# Shaping a minibinder for carbon monoxide dehydrogenase subunit G

Target, Bacillus carbon monoxide dehydrogenase subunit G: MNGNGSILLESSLENTWDGLFDPDILEKCMMGCKKLTHIDKNTYLAELKIGVPPVSGKYESHIVTEEVEKFKTYRLIIKAEGDSGGVEATSLINLTKETDEKTLLSYSFEAEVNGKASKVGDRILKGVGKLLIQDFFKKFGKELKKAYTI

Starting binder, 73 residues: MSKAKEIVEKAKKKIEENPEKFDEVFEELKEAVKELKGDPEFIKRLENLADYFKKKGSLKEEVMISSLAFEAQ

The predicted pose of the binder on its target:
């Protein structure tokens, strides 16, 4: 499955970028995150407990960043496994400065879902994907304001 | 009035009156899936309820109700 979208964040380009690579901010923004470990420069391990049917359960997720152009774009590779199956997703993230205090984040992704979750069909899986992404960026916008005064 | 219609309309009314009760109503609908599995009218009404939440921008509720409609097939 695939998808794309954009989100206008009330934060500067630099603060938005720094937040996307800040493990403390990311841990607070990922739905159900119990622990986020920064394993090395480009790799994170997340332990998640997701409460959204049909994908509820415990998951372990490996998150890798690639092709990083600071303040502009990066690729995100996610491999998660858990109670309802697994997902392998590749995302492209782009930031565009709208104003000194606003950043447009654009994303596109392609994901392969396997196991029990793959049986629920593309409509439901796309809805879950949107839900997880919207929840993340709602929290992310709030955490950016907390971390970077004004 | 069909049982499917009664159950789903009652659920929708409960949520409209008290949105905070969504989780309670969801569990009631989940139990109803066991009884009405395979009922085309029940499935359609669940899909319509999911569309209702979609139109309101209530993505979480839309996803959860859609998953019940799938389970009811």
């Amino acid at each position: 499955m695939n998808g794309n979208g954009s989100i206008l964040l009330e934060s500067s380009l630099e603060n938005t970028w720094d937040g996307l690579f800040d493990p403390d901010i990311l841990e607070k923004c990922m739905m159900g995150c119990k622990k986020l470990t920064h394993i090395d420069k480009n790799t994170y391990l997340a332990e998640l407990k997701i409460g959204v049917p049909p994908v509820s359960g415990k998951y372990e997720s490996h998150i890798v960043t690639e092709e990083v152009e600071k303040f502009k774009t990066y690729r995100l590779i996610i491999k998660a496994e858990g109670d309802s199956g697994g997902v392998e997703a590749t995302s492209l993230i782009n930031l565009t400065k709208e104003t000194d205090e606003k950043t447009l984040l654009s994303y596109s992704f392609e994901a392969e879902v396997n196991g029990k979750a793959s049986k629920v069909g593309d409509r439901i899986l796309k809805g879950v994907g949107k839900l997880l992404i919207q929840d993340f960026f709602k929290k992310f916008g709030k955490e950016l304001k907390k971390a970077y005064t004004i | 009035m069909s049982k499917a219609k009664e159950i789903v309309e009652k659920a929708k009314k409960k949520i409209e009156e008290n949105p905070e009760k969504f989780d309670e109503v969801f569990e009631e609908l989940k139990e109803a899936v066991k009884e009405l599995k395979g009922d085309p009218e029940f499935i359609k009404r669940l899909e319509n309820l999911a569309d209702y939440f979609k139109k309101k921008g209530s993505l979480k509720e839309e996803v959860m109700i859609s998953s019940l409609a799938f389970e009811a097939q």

The target site combines a loop, Gly51 to Pro54, with a helical surface running from Lys119 to Gln134. The binder faces it mainly through helix 4. All structures and binding effects described here are predicted rather than measured. Each design modifies the reference, meaning the best design so far, and is compared with it.

## Helices 3 and 4 against the site

Problem: What follows from changing binder serine 67 to tyrosine?

Solution: The design scores about level with the reference, which stands. Ser67 rests on target Pro54, while the larger ring also reaches Pro53 and Val120. The extra contact brings no clear gain here.

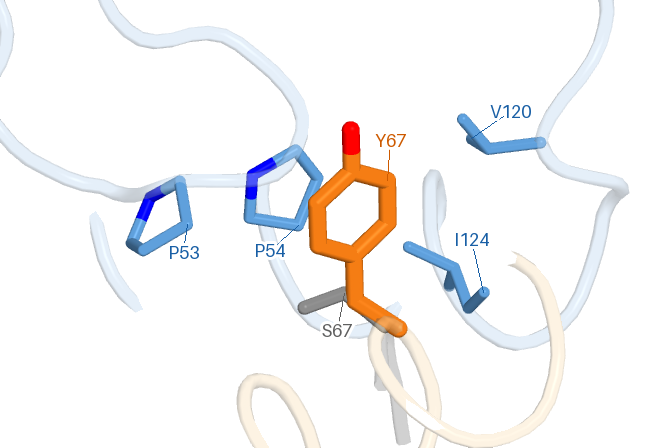
Serine 67 to tyrosine near target Pro53, Pro54, Val120 and Ile124, with the old side chain gray, the new one orange and target residues blue. Here and below, any dashes link polar atoms that lie close in one sampled model; the discussion ignores those that don't recur across predictions.

Problem: How does binder phenylalanine 70 to arginine fare?

Solution: It scores below the reference. Phe70 lies against target Lys119, Val120 and Ile124, whereas the arginine design cannot be placed reliably. A positive charge probably suits neither the nonpolar patch nor the nearby lysine.

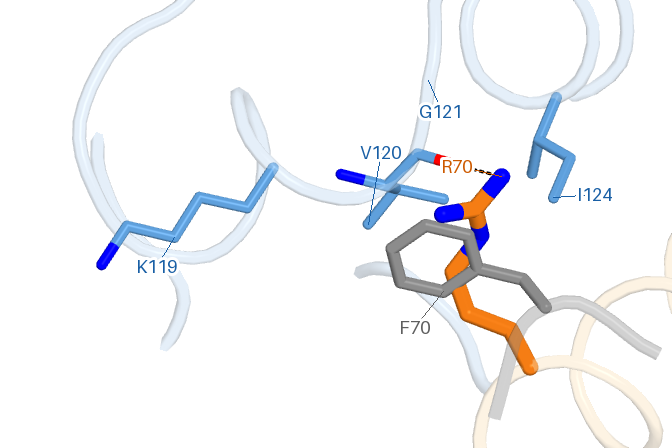
Phenylalanine 70 to arginine, with target Lys119, Val120, Gly121 and Ile124.

Problem: What about binder aspartate 51 to asparagine?

Solution: This is a poorer predicted binder. Asp51, on helix 3, forms a salt bridge with target Arg123, and with asparagine the binding position becomes uncertain. The two side chains are similar in size, suggesting that the charge matters.

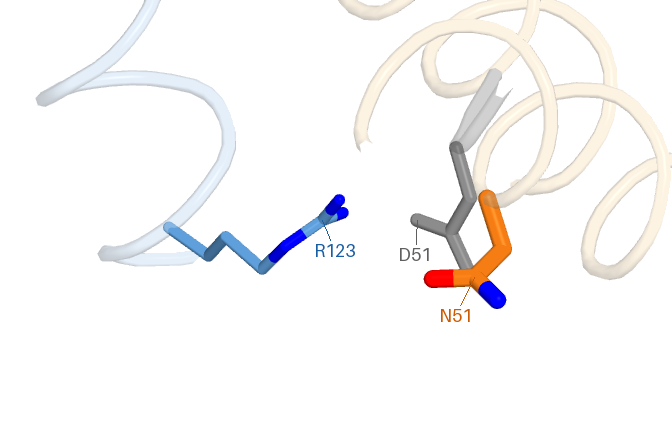
Aspartate 51 to asparagine, with target Arg123.

Problem: What happens with binder aspartate 51 to lysine, lysine 60 to glutamate and valine 63 to alanine?

Solution: The design scores below the reference. No dependable arrangement emerges. Lys51 may repel target Arg123, Ala63 offers less surface to Gly127, and Glu60 reverses a charge that grazes Leu131. Their effects cannot be separated.

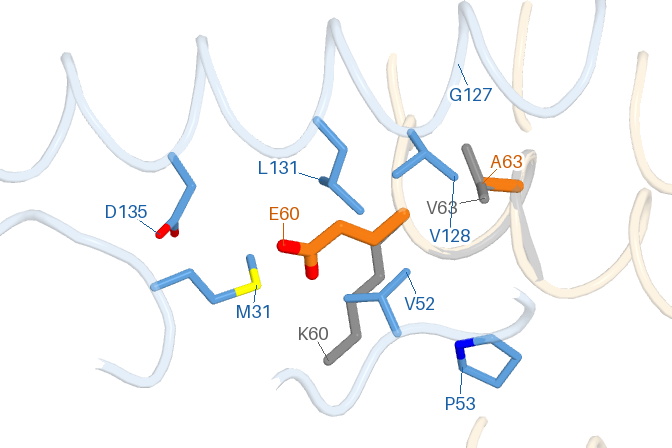
Valine 63 to alanine and lysine 60 to glutamate, overlaid on the earlier pose, with target Met31, Val52, Pro53, Gly127, Val128, Leu131 and Asp135.

Problem: How do binder isoleucine 7 to phenylalanine, leucine 59 to lysine and phenylalanine 70 to lysine combine?

Solution: They give a poorer predicted binder. Its placement is unresolved. Ile7, on helix 1, has no steady target contact, but Leu59 covers target Lys130 and Leu131. Both new lysines replace nonpolar contacts beside target lysines, a plausible but unisolated cause.

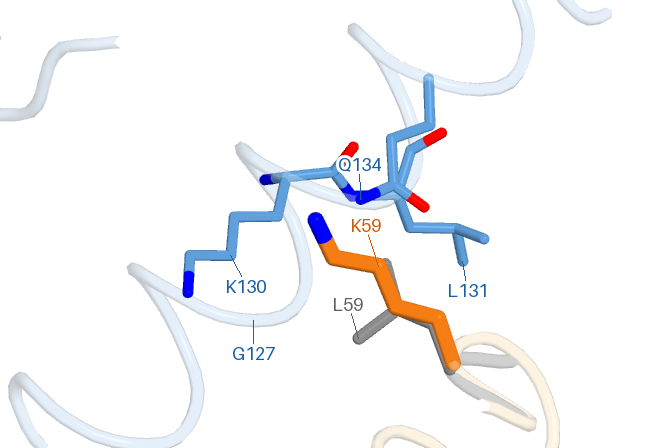
Leucine 59 to lysine, overlaid on the earlier pose, with target Gly127, Lys130, Leu131 and Gln134.

Problem: What comes of binder aspartate 51 to tyrosine, serine 66 to asparagine and serine 67 to alanine?

Solution: This design also scores below the reference. The serines originally touch target Ile124 and Pro54, respectively, but the new contacts cannot be read reliably. Losing the charge that pairs with Arg123 could suffice, so the serine substitutions remain unjudged.

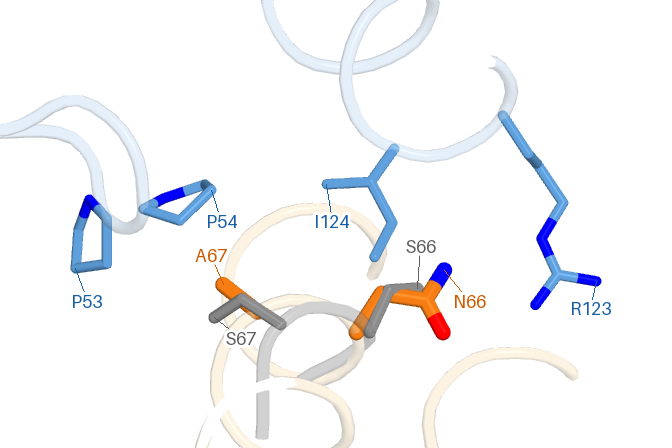
Serine 67 to alanine and serine 66 to asparagine, with target Pro53, Pro54, Arg123 and Ile124.

## Around the proline loop

Problem: What does binder lysine 60 to phenylalanine do?

Solution: It makes a poorer predicted binder. Lys60 only brushes target Leu131, yet the phenylalanine design has no trustworthy docking position. So faint a contact does not explain the loss.

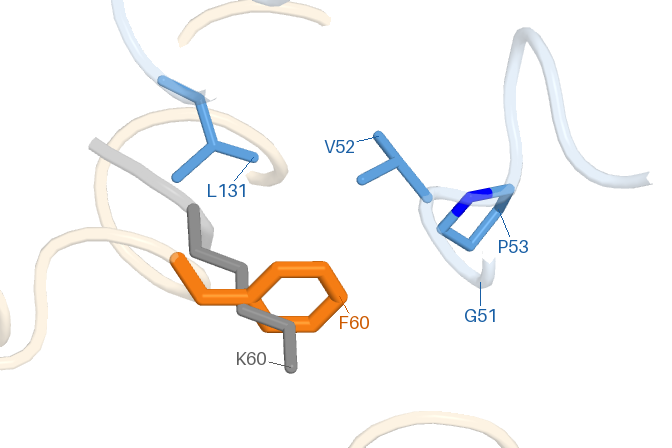
Lysine 60 to phenylalanine, with target Gly51, Val52, Pro53 and Leu131.

Problem: How does binder methionine 64 to tyrosine fare?

Solution: The design scores above the reference and replaces it. Both side chains meet target Pro53, but a flat aromatic ring may fit proline better. Binder Phe26, on helix 2, now joins that contact, while binder Lys54 comes close to the like charge of target Arg123.

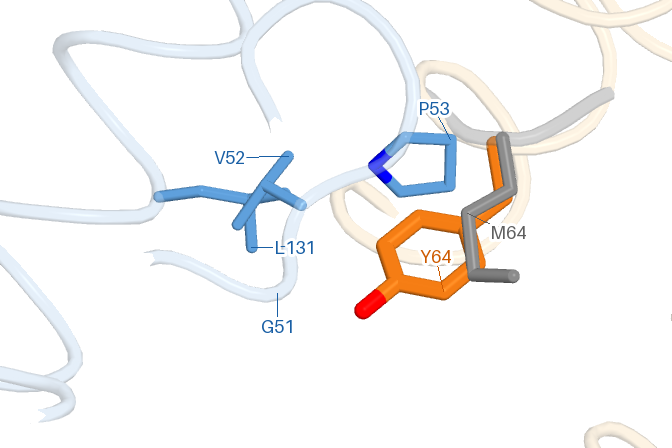
Methionine 64 to tyrosine, with target Gly51, Val52, Pro53 and Leu131.

Problem: What follows from binder lysine 60 to isoleucine, valine 63 to tyrosine and tyrosine 64 to isoleucine?

Solution: The result is a far poorer predicted binder. How it sits is unclear. Ile64 removes the ring from target Pro53, Tyr63 may crowd the helix backbone at Gly127, and Ile60 alters the edge near Leu131. Any could contribute.

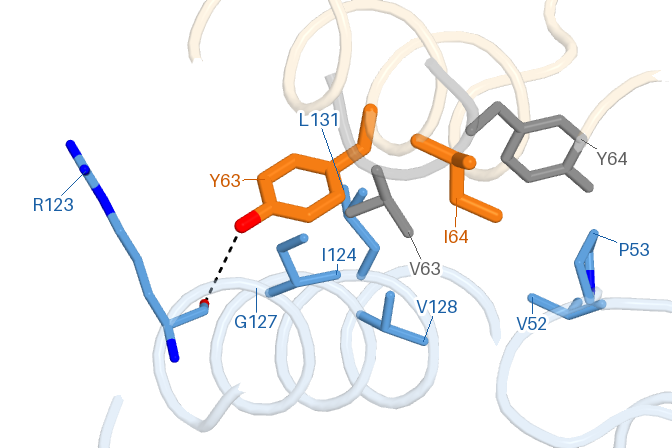
Valine 63 to tyrosine and tyrosine 64 to isoleucine, with target Val52, Pro53, Arg123, Ile124, Gly127, Val128 and Leu131.

Problem: What does binder serine 67 to tyrosine do with Tyr64 present?

Solution: It is a better predicted binder and becomes the reference. As before, contact spreads from target Pro54 to Pro53 and Val120. The contacts alone do not explain the different outcome, though Tyr64 may hold the loop where the second ring can use it.

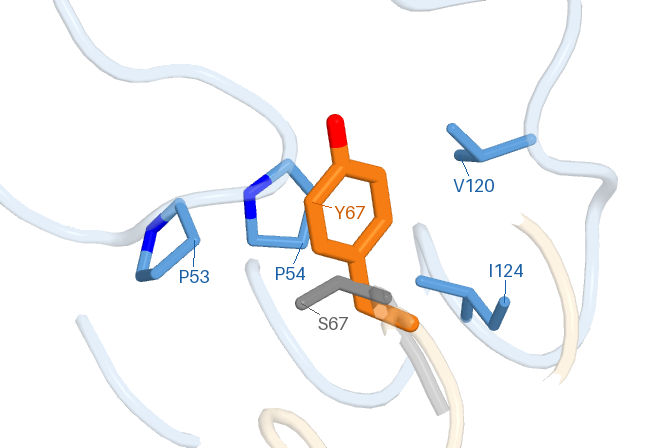
Serine 67 to tyrosine, with target Pro53, Pro54, Val120 and Ile124.

Problem: What about binder phenylalanine 70 to tyrosine?

Solution: The design scores about even with the reference, so Phe70 stays. Either ring lies against target Lys119 and Val120, and the hydroxyl appears to add little.

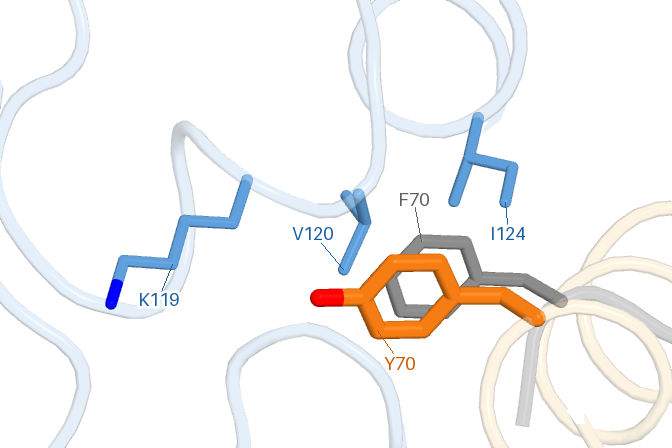
Phenylalanine 70 to tyrosine, with target Lys119, Val120 and Ile124.

Problem: How do binder leucine 59 to glutamate, tyrosine 64 to isoleucine and tyrosine 67 to alanine fare?

Solution: Together they score far below the reference. The modelled complex is unreliable. Both tyrosine rings leave the target's proline loop, and a charge replaces the leucine beside target Leu131. Lost nonpolar packing is a likely cause, with no single substitution singled out.

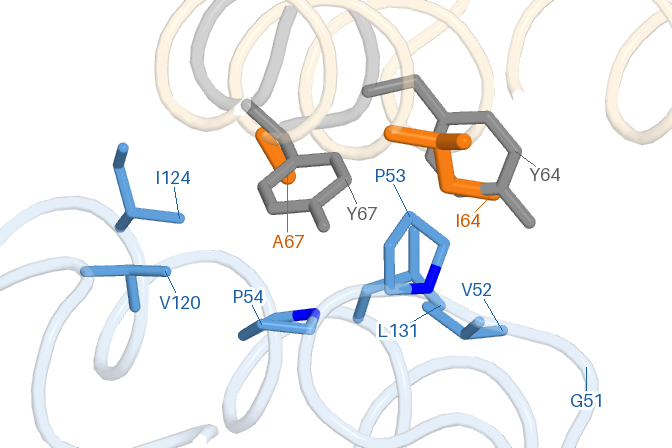
Tyrosine 67 to alanine and tyrosine 64 to isoleucine, with target Gly51, Val52, Pro53, Pro54, Val120, Ile124 and Leu131.

Problem: What comes of binder phenylalanine 26 to methionine?

Solution: Predicted binding is poorer. Phe26 leans on target Pro53, while methionine keeps no steady contact. The rigid ring probably supports the loop better than a flexible chain.

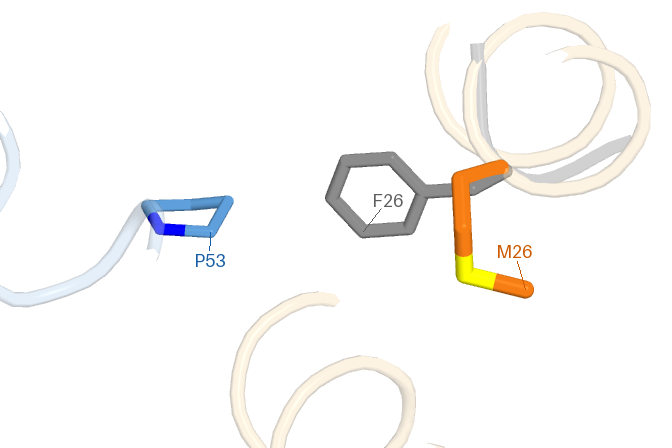
Phenylalanine 26 to methionine, with target Pro53.

## Along the target's helical surface

Problem: What happens with binder leucine 59 to alanine?

Solution: The design scores far below the reference. Leucine's packing against target Lys130 and Leu131 gives way to a faint touch on Gln134. Binder Val63 picks up target Pro54, without making up the loss. A methyl group seems too short to cover this patch.

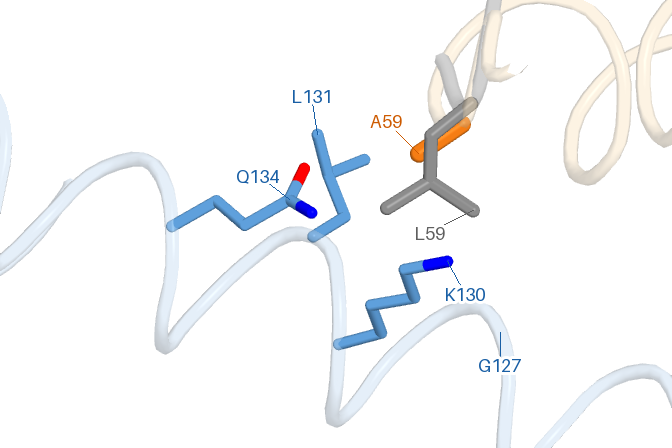
Leucine 59 to alanine, with target Gly127, Lys130, Leu131 and Gln134.

Problem: How do binder lysine 54 to glutamine, leucine 59 to phenylalanine and glutamate 62 to glutamine combine?

Solution: They yield a poorer predicted binder. Gln54 trades a like-charge approach for a hydrogen bond to target Arg123. Phe59 keeps target Lys130 and Leu131 and adds Gln134, while binder Val63 gains target Pro54. However, Glu62's salt bridge to Arg123 fades to light contact with Arg123 and Gly127. That loss may outweigh the gains, although it is not tested alone.

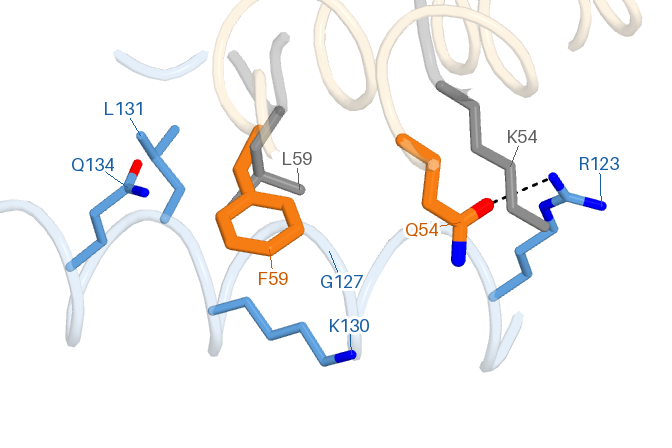
Leucine 59 to phenylalanine and lysine 54 to glutamine, with target Arg123, Gly127, Lys130, Leu131 and Gln134.

Problem: What follows from binder glutamate 6 to lysine, serine 66 to leucine and phenylalanine 70 to tyrosine?

Solution: The design scores above the reference, and all three substitutions are kept. Position 6 has no steady target contact either way. Tyr70 retains target Lys119 and Val120 and makes little difference alone. Leu66 extends serine's contact with target Ile124 to Arg123, whose chain offers nonpolar surface. It is the likeliest contributor, but no design isolates it.

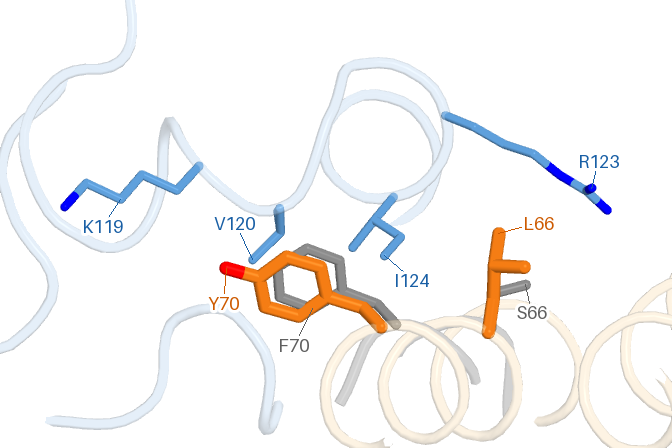
Phenylalanine 70 to tyrosine and serine 66 to leucine, with target Lys119, Val120, Arg123 and Ile124.

## The interface as a whole

This last design is the best overall, a far better predicted binder than the start, with a confidently modelled interface. It carries the new residues Lys6, Tyr64, Leu66, Tyr67 and Tyr70.

Final binder: MSKAKKIVEKAKKKIEENPEKFDEVFEELKEAVKELKGDPEFIKRLENLADYFKKKGSLKEEVYILYLAYEAQ

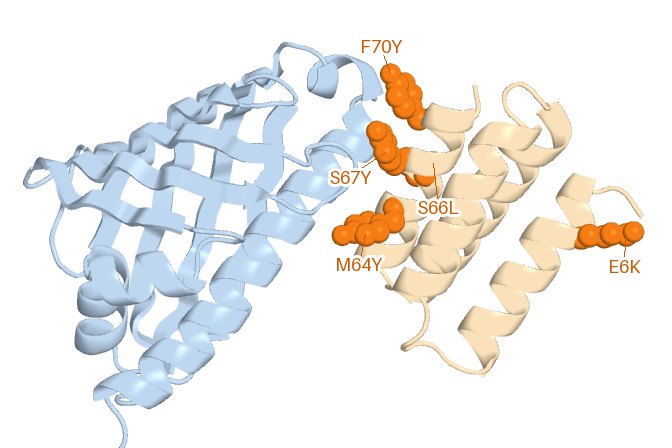
The final complex, with the target pale blue, the binder pale orange and side chains that differ from the start as orange spheres.

The predictions favor aromatic rings around the target's proline loop: binder Phe26 and Tyr64 on Pro53, and Tyr67 spanning Pro53, Pro54 and Val120. Along the target's helical surface, they favor binder Leu59 against Lys130 and Leu131, and phenylalanine or tyrosine at 70 against Lys119 and Val120. Compact Val63 over target Gly127 and Leu131, and Leu66 beside Arg123 and Ile124, also appear suitable, though neither is tested alone. Target Arg123 calls for negative charge from binder Asp51 and probably Glu62.

The predictions argue against neutralizing Asp51, shortening Leu59, swapping Phe26 for methionine, or placing phenylalanine at 60 or a positive charge at 70.